Reading a Nanobody Interface, One Step at a Time

The target is a PAAR domain-containing protein from Spartinivicinus ruber: MQPICLLGDSCTGHADFPPRNNTGSDHYLVINGRPVHCVGHGWADHCNPVPVCHAGVLAAGSAYMTVNGNAVARIGDPISCGSQVATGDSYWVLD

The starting binder is a nanobody: DVQLVESGGGLVQPGGSLRLSCAASESISSSINLAWYRQGPGEQRELVAVIKKDGRVHYADSVKGRFTISRDNAKNMVYLLMSNLRPEDTAVYYCNRLSSEPWGQGTQVTVSS

Backbone model:
Amino acid sequence: MQPICLLGDSCTGHADFPPRNNTGSDHYLVINGRPVHCVGHGWADHCNPVPVCHAGVLAAGSAYMTVNGNAVARIGDPISCGSQVATGDSYWVLD
Amino acid sequence: DVQLVESGGGLVQPGGSLRLSCAASESISSSINLAWYRQGPGEQRELVAVIKKDGRVHYADSVKGRFTISRDNAKNMVYLLMSNLRPEDTAVYYCNRLSSEPWGQGTQVTVSS
Repeated sequence: MQPICLLGDSCTGHADFPPRNNTGSDHYLVINGRPVHCVGHGWADHCNPVPVCHAGVLAAGSAYMTVNGNAVARIGDPISCGSQVATGDSYWVLD
Repeated sequence: DVQLVESGGGLVQPGGSLRLSCAASESISSSINLAWYRQGPGEQRELVAVIKKDGRVHYADSVKGRFTISRDNAKNMVYLLMSNLRPEDTAVYYCNRLSSEPWGQGTQVTVSS
């Protein structure tokens, strides 16, 4: 069971790229005032020291909750850049 | 697919109680997660309460201690017992699976001083 990821949550980073926040959400549904983050929603650019910069999108989410047909994000779900979702709402957990 | 139809809304004074009902068009299995949502005027839809297939329940912070979600699989019903109602609970209430589509018509709850 992993906490739901919402707009304003952060990722783990990967390799020499630091953690950063998501930017995309579903405007259709909120939980405790924060919009739900789903598969296909964006993550900010992050840069390594070279620099190389890239954005990301959530690549997979929960099989048990969708919004507008898109799976809802949880802590640990993969981001296209190789990061994982790192933060979420500890009360609202999904299988 | 199972259709879910909400009822039991109405006008109530602050501090009052209502029980909302959600009737399923077909047998609901204890294998699905069910939820109540609400949407107030000019607001985004909010997840209010969840009853999971394993019986665990979760509530939005704004309703904890006042609302109780339950299910009766024999009657194909899901309920939301609302107590100590406040004006900010005024909304159209929807019953659905955690897959948030499609939505029913909802049932209007109005808490008026």

The site includes target loop residues H27 to N32 and Y91 to V93, and a strand running from M65 to V67. The binder meets these with its framework, CDR2 and CDR3, respectively. Numbering is sequential along each chain, not an antibody scheme. However plausible, all structures and binding effects here are computed, not measured.

Each step edits the binder's working design, the best so far, and is judged against it. Edits carry forward only where stated.

In CDR2, D54 grazes target M1. Does D54E damage binding?

Prediction: It does; binding suffers. The variant cannot be placed reliably, and so faint a starting contact does not explain why.

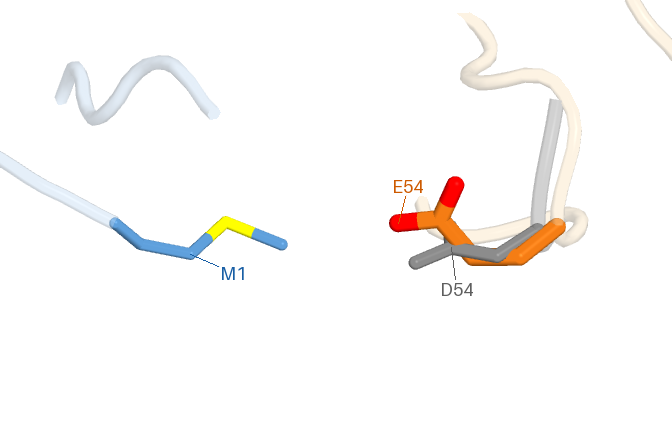
D54E near target M1, overlaid on the earlier pose, with the old side chain gray, the new orange and target residues blue. These views use one predicted model apiece and draw its polar contacts as dashes; only those that persist from model to model count as bonds in the text.

H58 in CDR2 hydrogen-bonds to the target's Y91 backbone and rests against Y91 and W92. How does H58V bind by comparison?

Prediction: Much more weakly, with no dependable pose. Valine's side chain cannot hydrogen-bond, which may be the problem.

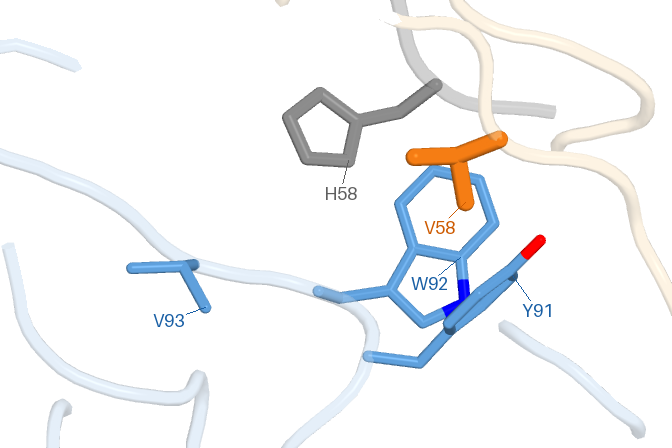
H58V with target Y91, W92 and V93.

Starting from the same histidine and its contacts, is H58N an improvement or a regression?

Prediction: An improvement, and it is kept. Asparagine preserves those contacts, while S100 replaces E101 in bonding to the target's N68 backbone. A compact polar amide seems to suit this spot.

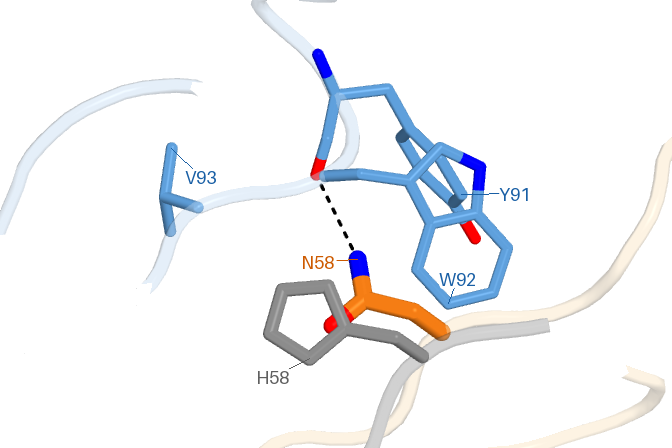
H58N with target Y91, W92 and V93.

V50 in CDR2 lies against target W92. S100 in CDR3 touches target V67 and bonds to the T66 and N68 backbones. Does V50F/S100N harm binding?

Prediction: It does, severely. F50 still meets W92, but N100 retains only the V67 contact. The lost bonds or the bulkier ring could be responsible.

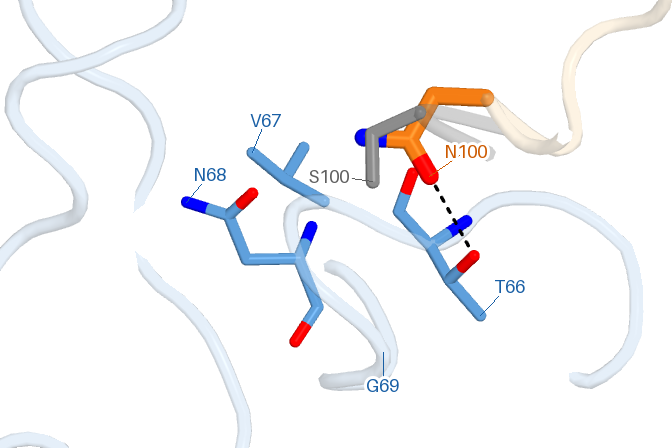
S100N with target T66 to G69.

The backbone of Y59 in CDR2 bonds to target Y91. L98 in CDR3 leans on target M65 and pairs backbones with T66. How does Y59N/L98M compare?

Prediction: It binds far more weakly. N59 keeps its bond, while M98 touches M65 but loses the pairing. Flexible methionine may hold that backbone less well, though neither edit is isolated.

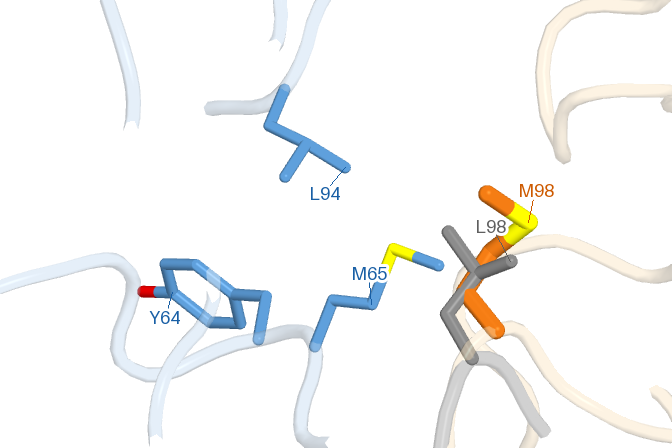
L98M with target Y64, M65 and L94.

K53 in CDR2 has no stable contact, while N58 bonds to target Y91 and lies against it and W92. Is K53D/N58D a gain or a loss?

Prediction: A large loss, leaving the pose uncertain. Charged aspartate cannot donate a hydrogen bond as asparagine can, although the charge reversal at 53 may also matter.

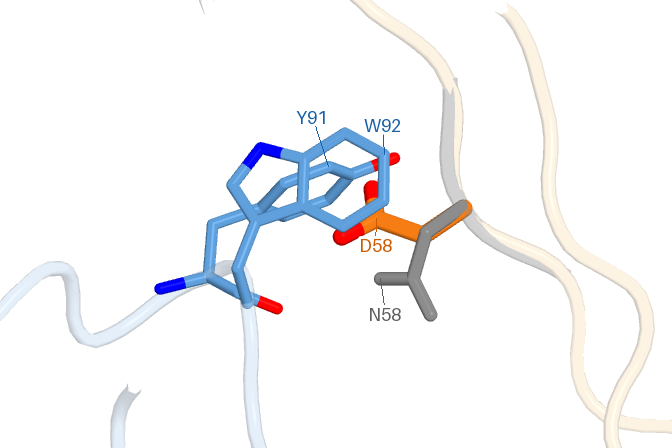
N58D with target Y91 and W92, overlaid on the earlier pose.

Within CDR2, K52 bonds to the target's V93 backbone and V57 brushes target Y91. Does K52H/V57I weaken binding?

Prediction: It doesn't; binding improves, and both edits are kept. H52 only skims V93, whose backbone now bonds to binder R56, and I57 remains peripheral. Shorter histidine may make room for the arginine, but the credit belongs to the pair.

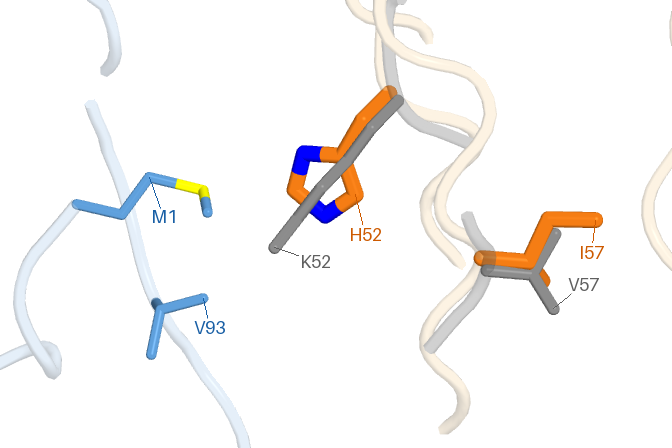
K52H/V57I with target M1 and V93.

N58 now rests on target Y91 and W92, and E101 in CDR3 grazes target N68. How does N58L/E101Q bind by comparison?

Prediction: Far more weakly. L58 meets both rings and Q101 stays marginal, while framework R45 loses target L29. As with valine, a nonpolar residue at 58 is the likely culprit, though the edits are untested separately.

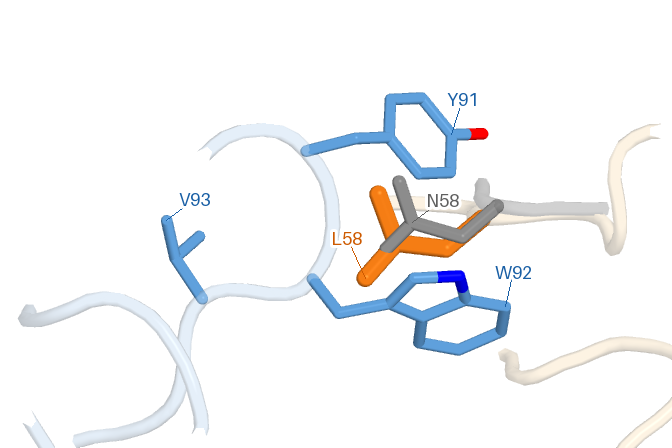
N58L with target Y91, W92 and V93.

R56 bonds to the target's V93 backbone, and I57 lightly touches target Y91. Is R56Y/I57T an improvement or a regression?

Prediction: A regression. Y56 only brushes target M1 and V93, T57 stays peripheral, and binder H52 gains contact with M1. Losing arginine's bond is a plausible cause.

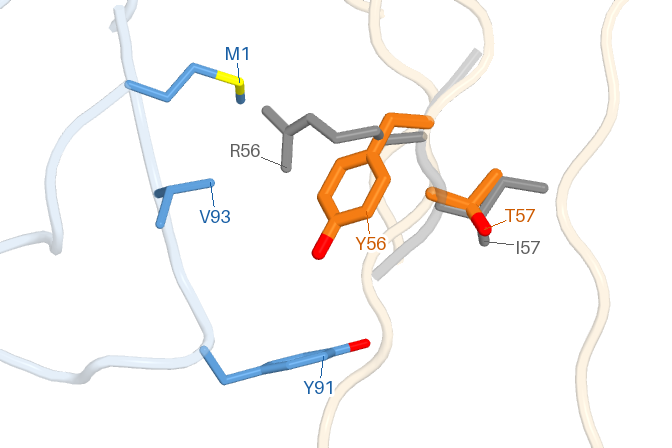
R56Y/I57T with target M1, Y91 and V93.

N33 in CDR1 skims target Y64, and S100 pairs backbones with target T66. Does N33L/S100G damage binding?

Prediction: It does; binding suffers. L33 settles against Y64 and binder S99 takes over bonding to T66, but R56 loses its bond to target V93. Glycine may loosen CDR3, though either edit could be at fault.

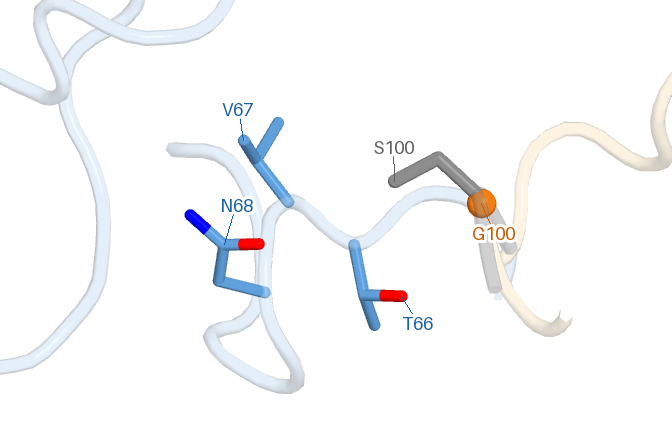
S100G with target T66, V67 and N68.

N58 still sits against target Y91 and W92. How does N58G compare?

Prediction: It binds much more weakly. Glycine hardly reaches either ring, binder R45 loses target Y28 and L29, and R56 loses its V93 bond. The side chain at 58 apparently helps seat the whole interface.

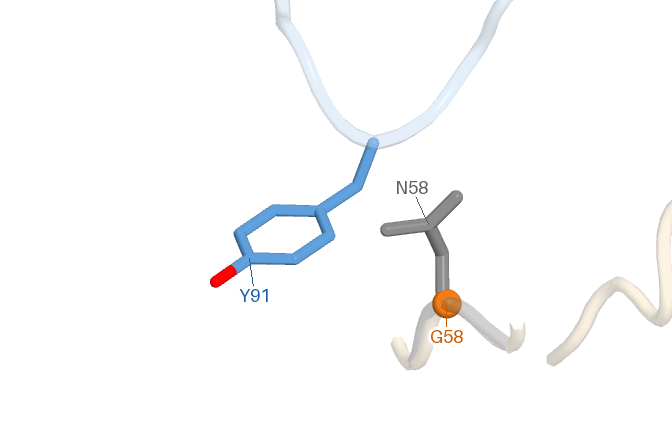
N58G with target Y91, the old binder overlaid on the new pose.

I32 in CDR1 has no lasting contact, and S99 in CDR3 grazes target T66. Is I32R/S99T a gain or a loss?

Prediction: A gain, and both edits are kept. R32 makes no regular contact, but T99's backbone bonds to T66. Binder H52 also bonds to target Y64, and K53 meets target D95. Branched threonine may favor a strand-like backbone, though its share is not isolated.

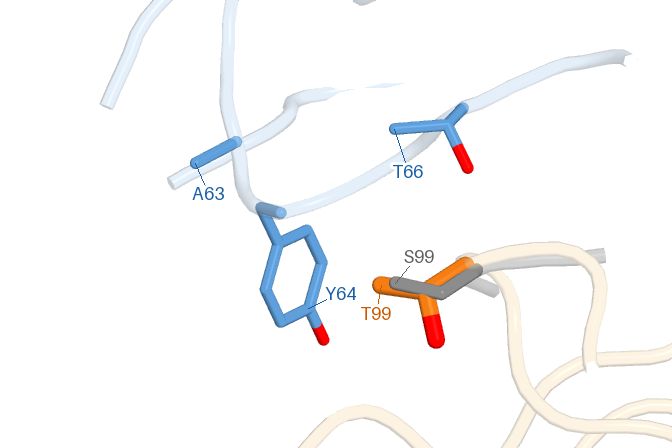
S99T with target A63, Y64 and T66.

L98 now nestles against target Y64 and M65 while pairing backbones with T66. Does L98A harm binding?

Prediction: It does, severely, and no reliable pose emerges. Alanine is probably too small to cover this hydrophobic patch.

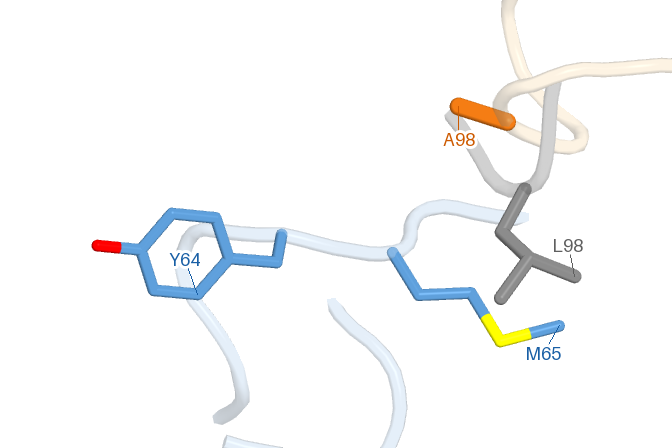
L98A with target Y64 and M65.

Given the same leucine and its contacts, how does L98D bind by comparison?

Prediction: Far more weakly. D98 keeps only target Y64, and the binder shifts, bringing its A35 and Y37 onto target W92 while losing contacts with target L29 and V30. A charge seems poorly suited to leucine's greasy seat.

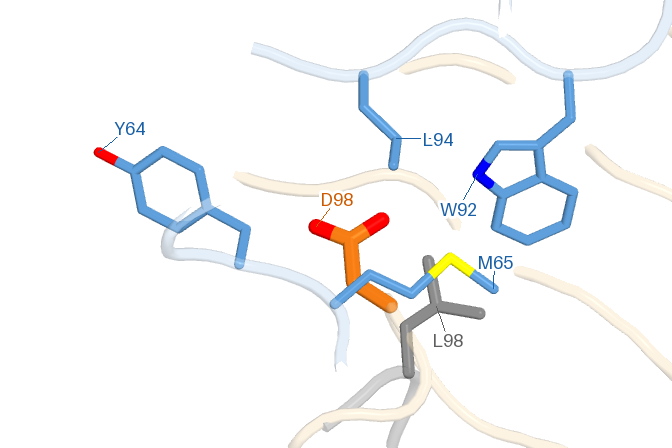
L98D with target Y64, M65, W92 and L94.

H52 touches and hydrogen-bonds to target Y64, and T99's backbone bonds to target T66. Is H52L/T99S an improvement or a regression?

Prediction: A large regression. Both bonds vanish, with L52 merely brushing target M1 and V93. Binder N33 and K53 also lose contacts with Y64. Leucine's lack of a polar group and the return to serine may both contribute.

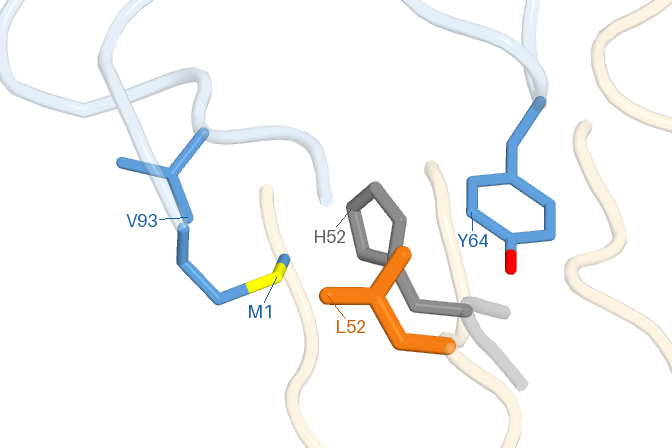
H52L with target M1, Y64 and V93.

V50 touches target W92, and Y59's backbone bonds to target Y91. Does V50L/Y59G weaken binding?

Prediction: It does, greatly. L50 still meets W92, but G59 loses the bond, and binder N33 and H52 let go of target Y64. Extra bulk or a floppier backbone could be unsettling CDR2.

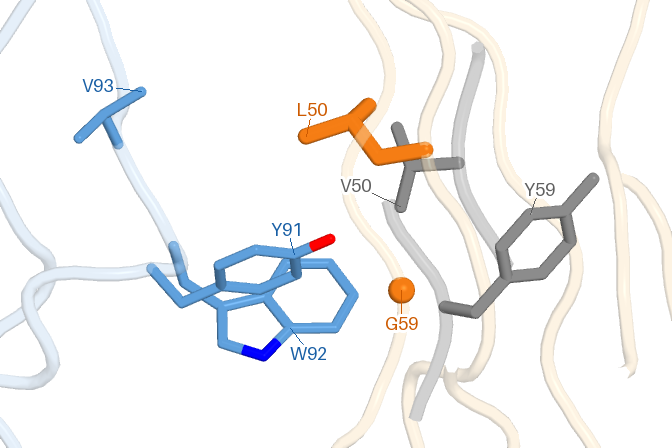
V50L/Y59G with target Y91, W92 and V93.

R56 lies along target M1 and bonds to the target's V93 backbone. How does R56S compare?

Prediction: It binds far more weakly. Serine holds no contact, and binder N33 and H52 lose target Y64, although R32 gains it. Together with the tyrosine variant, this suggests that arginine's long, flexible reach matters.

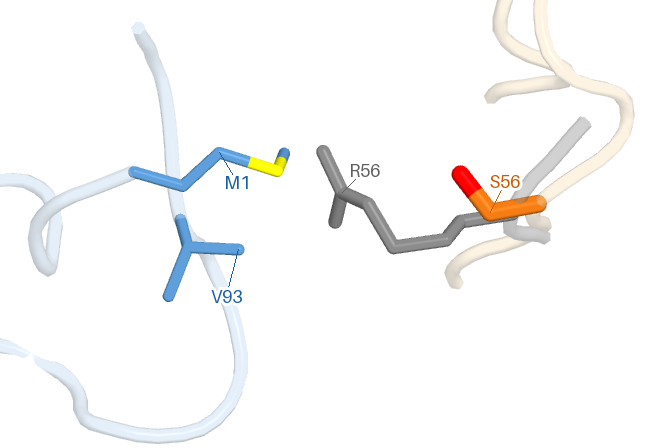
R56S with target M1 and V93.

N33 rests against target Y64. Is N33F a gain or a loss?

Prediction: A large loss. F33 touches target Y64 and L94, and binder R32 forms a salt bridge with target D95, but H52 and K53 lose their bonds to Y64. The large ring probably displaces better interactions than it adds.

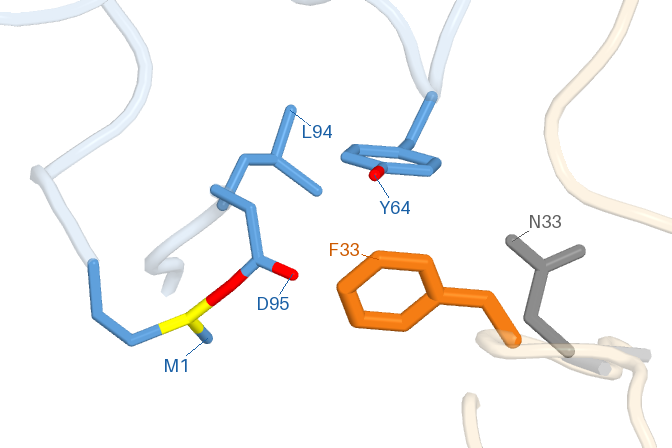
N33F with target M1, Y64, L94 and D95.

V50 contacts target W92, while L98 covers target Y64 and M65 and pairs with T66. Does V50I/L98D damage binding?

Prediction: It does, severely, with no trustworthy pose. L98D alone already brings a large predicted loss, so this says little about isoleucine except that it offers no rescue.

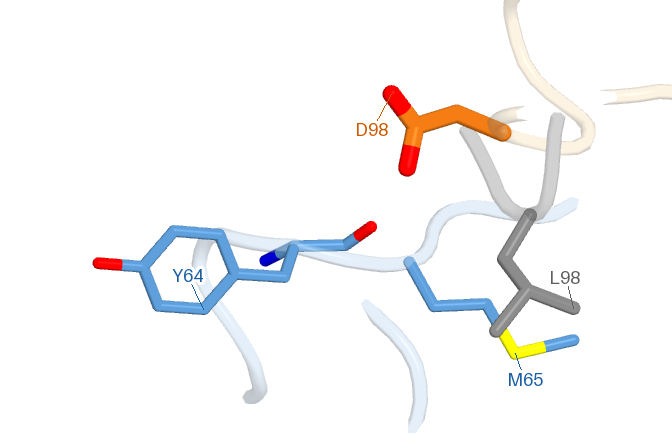
L98D with target Y64 and M65.

The best design overall carries I32R/K52H/V57I/H58N/S99T and is predicted to bind far better than the start, with a confidently modelled interface. Its sequence is: DVQLVESGGGLVQPGGSLRLSCAASESISSSRNLAWYRQGPGEQRELVAVIHKDGRINYADSVKGRFTISRDNAKNMVYLLMSNLRPEDTAVYYCNRLTSEPWGQGTQVTVSS

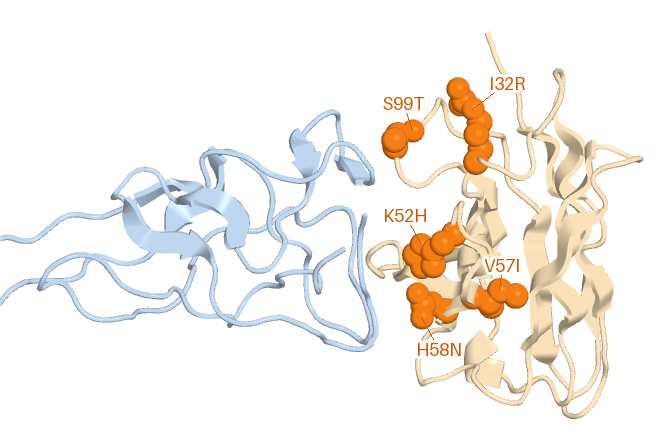
The final complex, with the target pale blue, the binder pale orange and the changed side chains as orange spheres.

What does this target want? The predictions favor backbone hydrogen bonds supported by well-fitted side chains. The binder's framework, unedited here, holds target H27 to N32 through Y37, Q44 to L47 and D61. In CDR3, they favor leucine at 98 against target Y64 and M65, with T99 and S100 bonding to target T66.

In CDR2, they favor a small, neutral hydrogen-bond donor at 58, asparagine being the best tried, beside target Y91 and W92. They also favor long arginine at 56 reaching the target's V93 backbone. Around target Y64, the preferred arrangement has compact N33, polar H52 and K53, which also forms a salt bridge with target D95. V50 and Y59 look worth keeping, though they change only in paired edits.

The predictions argue against shrinking or charging 98, making 58 nonpolar or removing its side chain, shortening 56, lengthening D54 to glutamate, and placing a bulky ring at 33.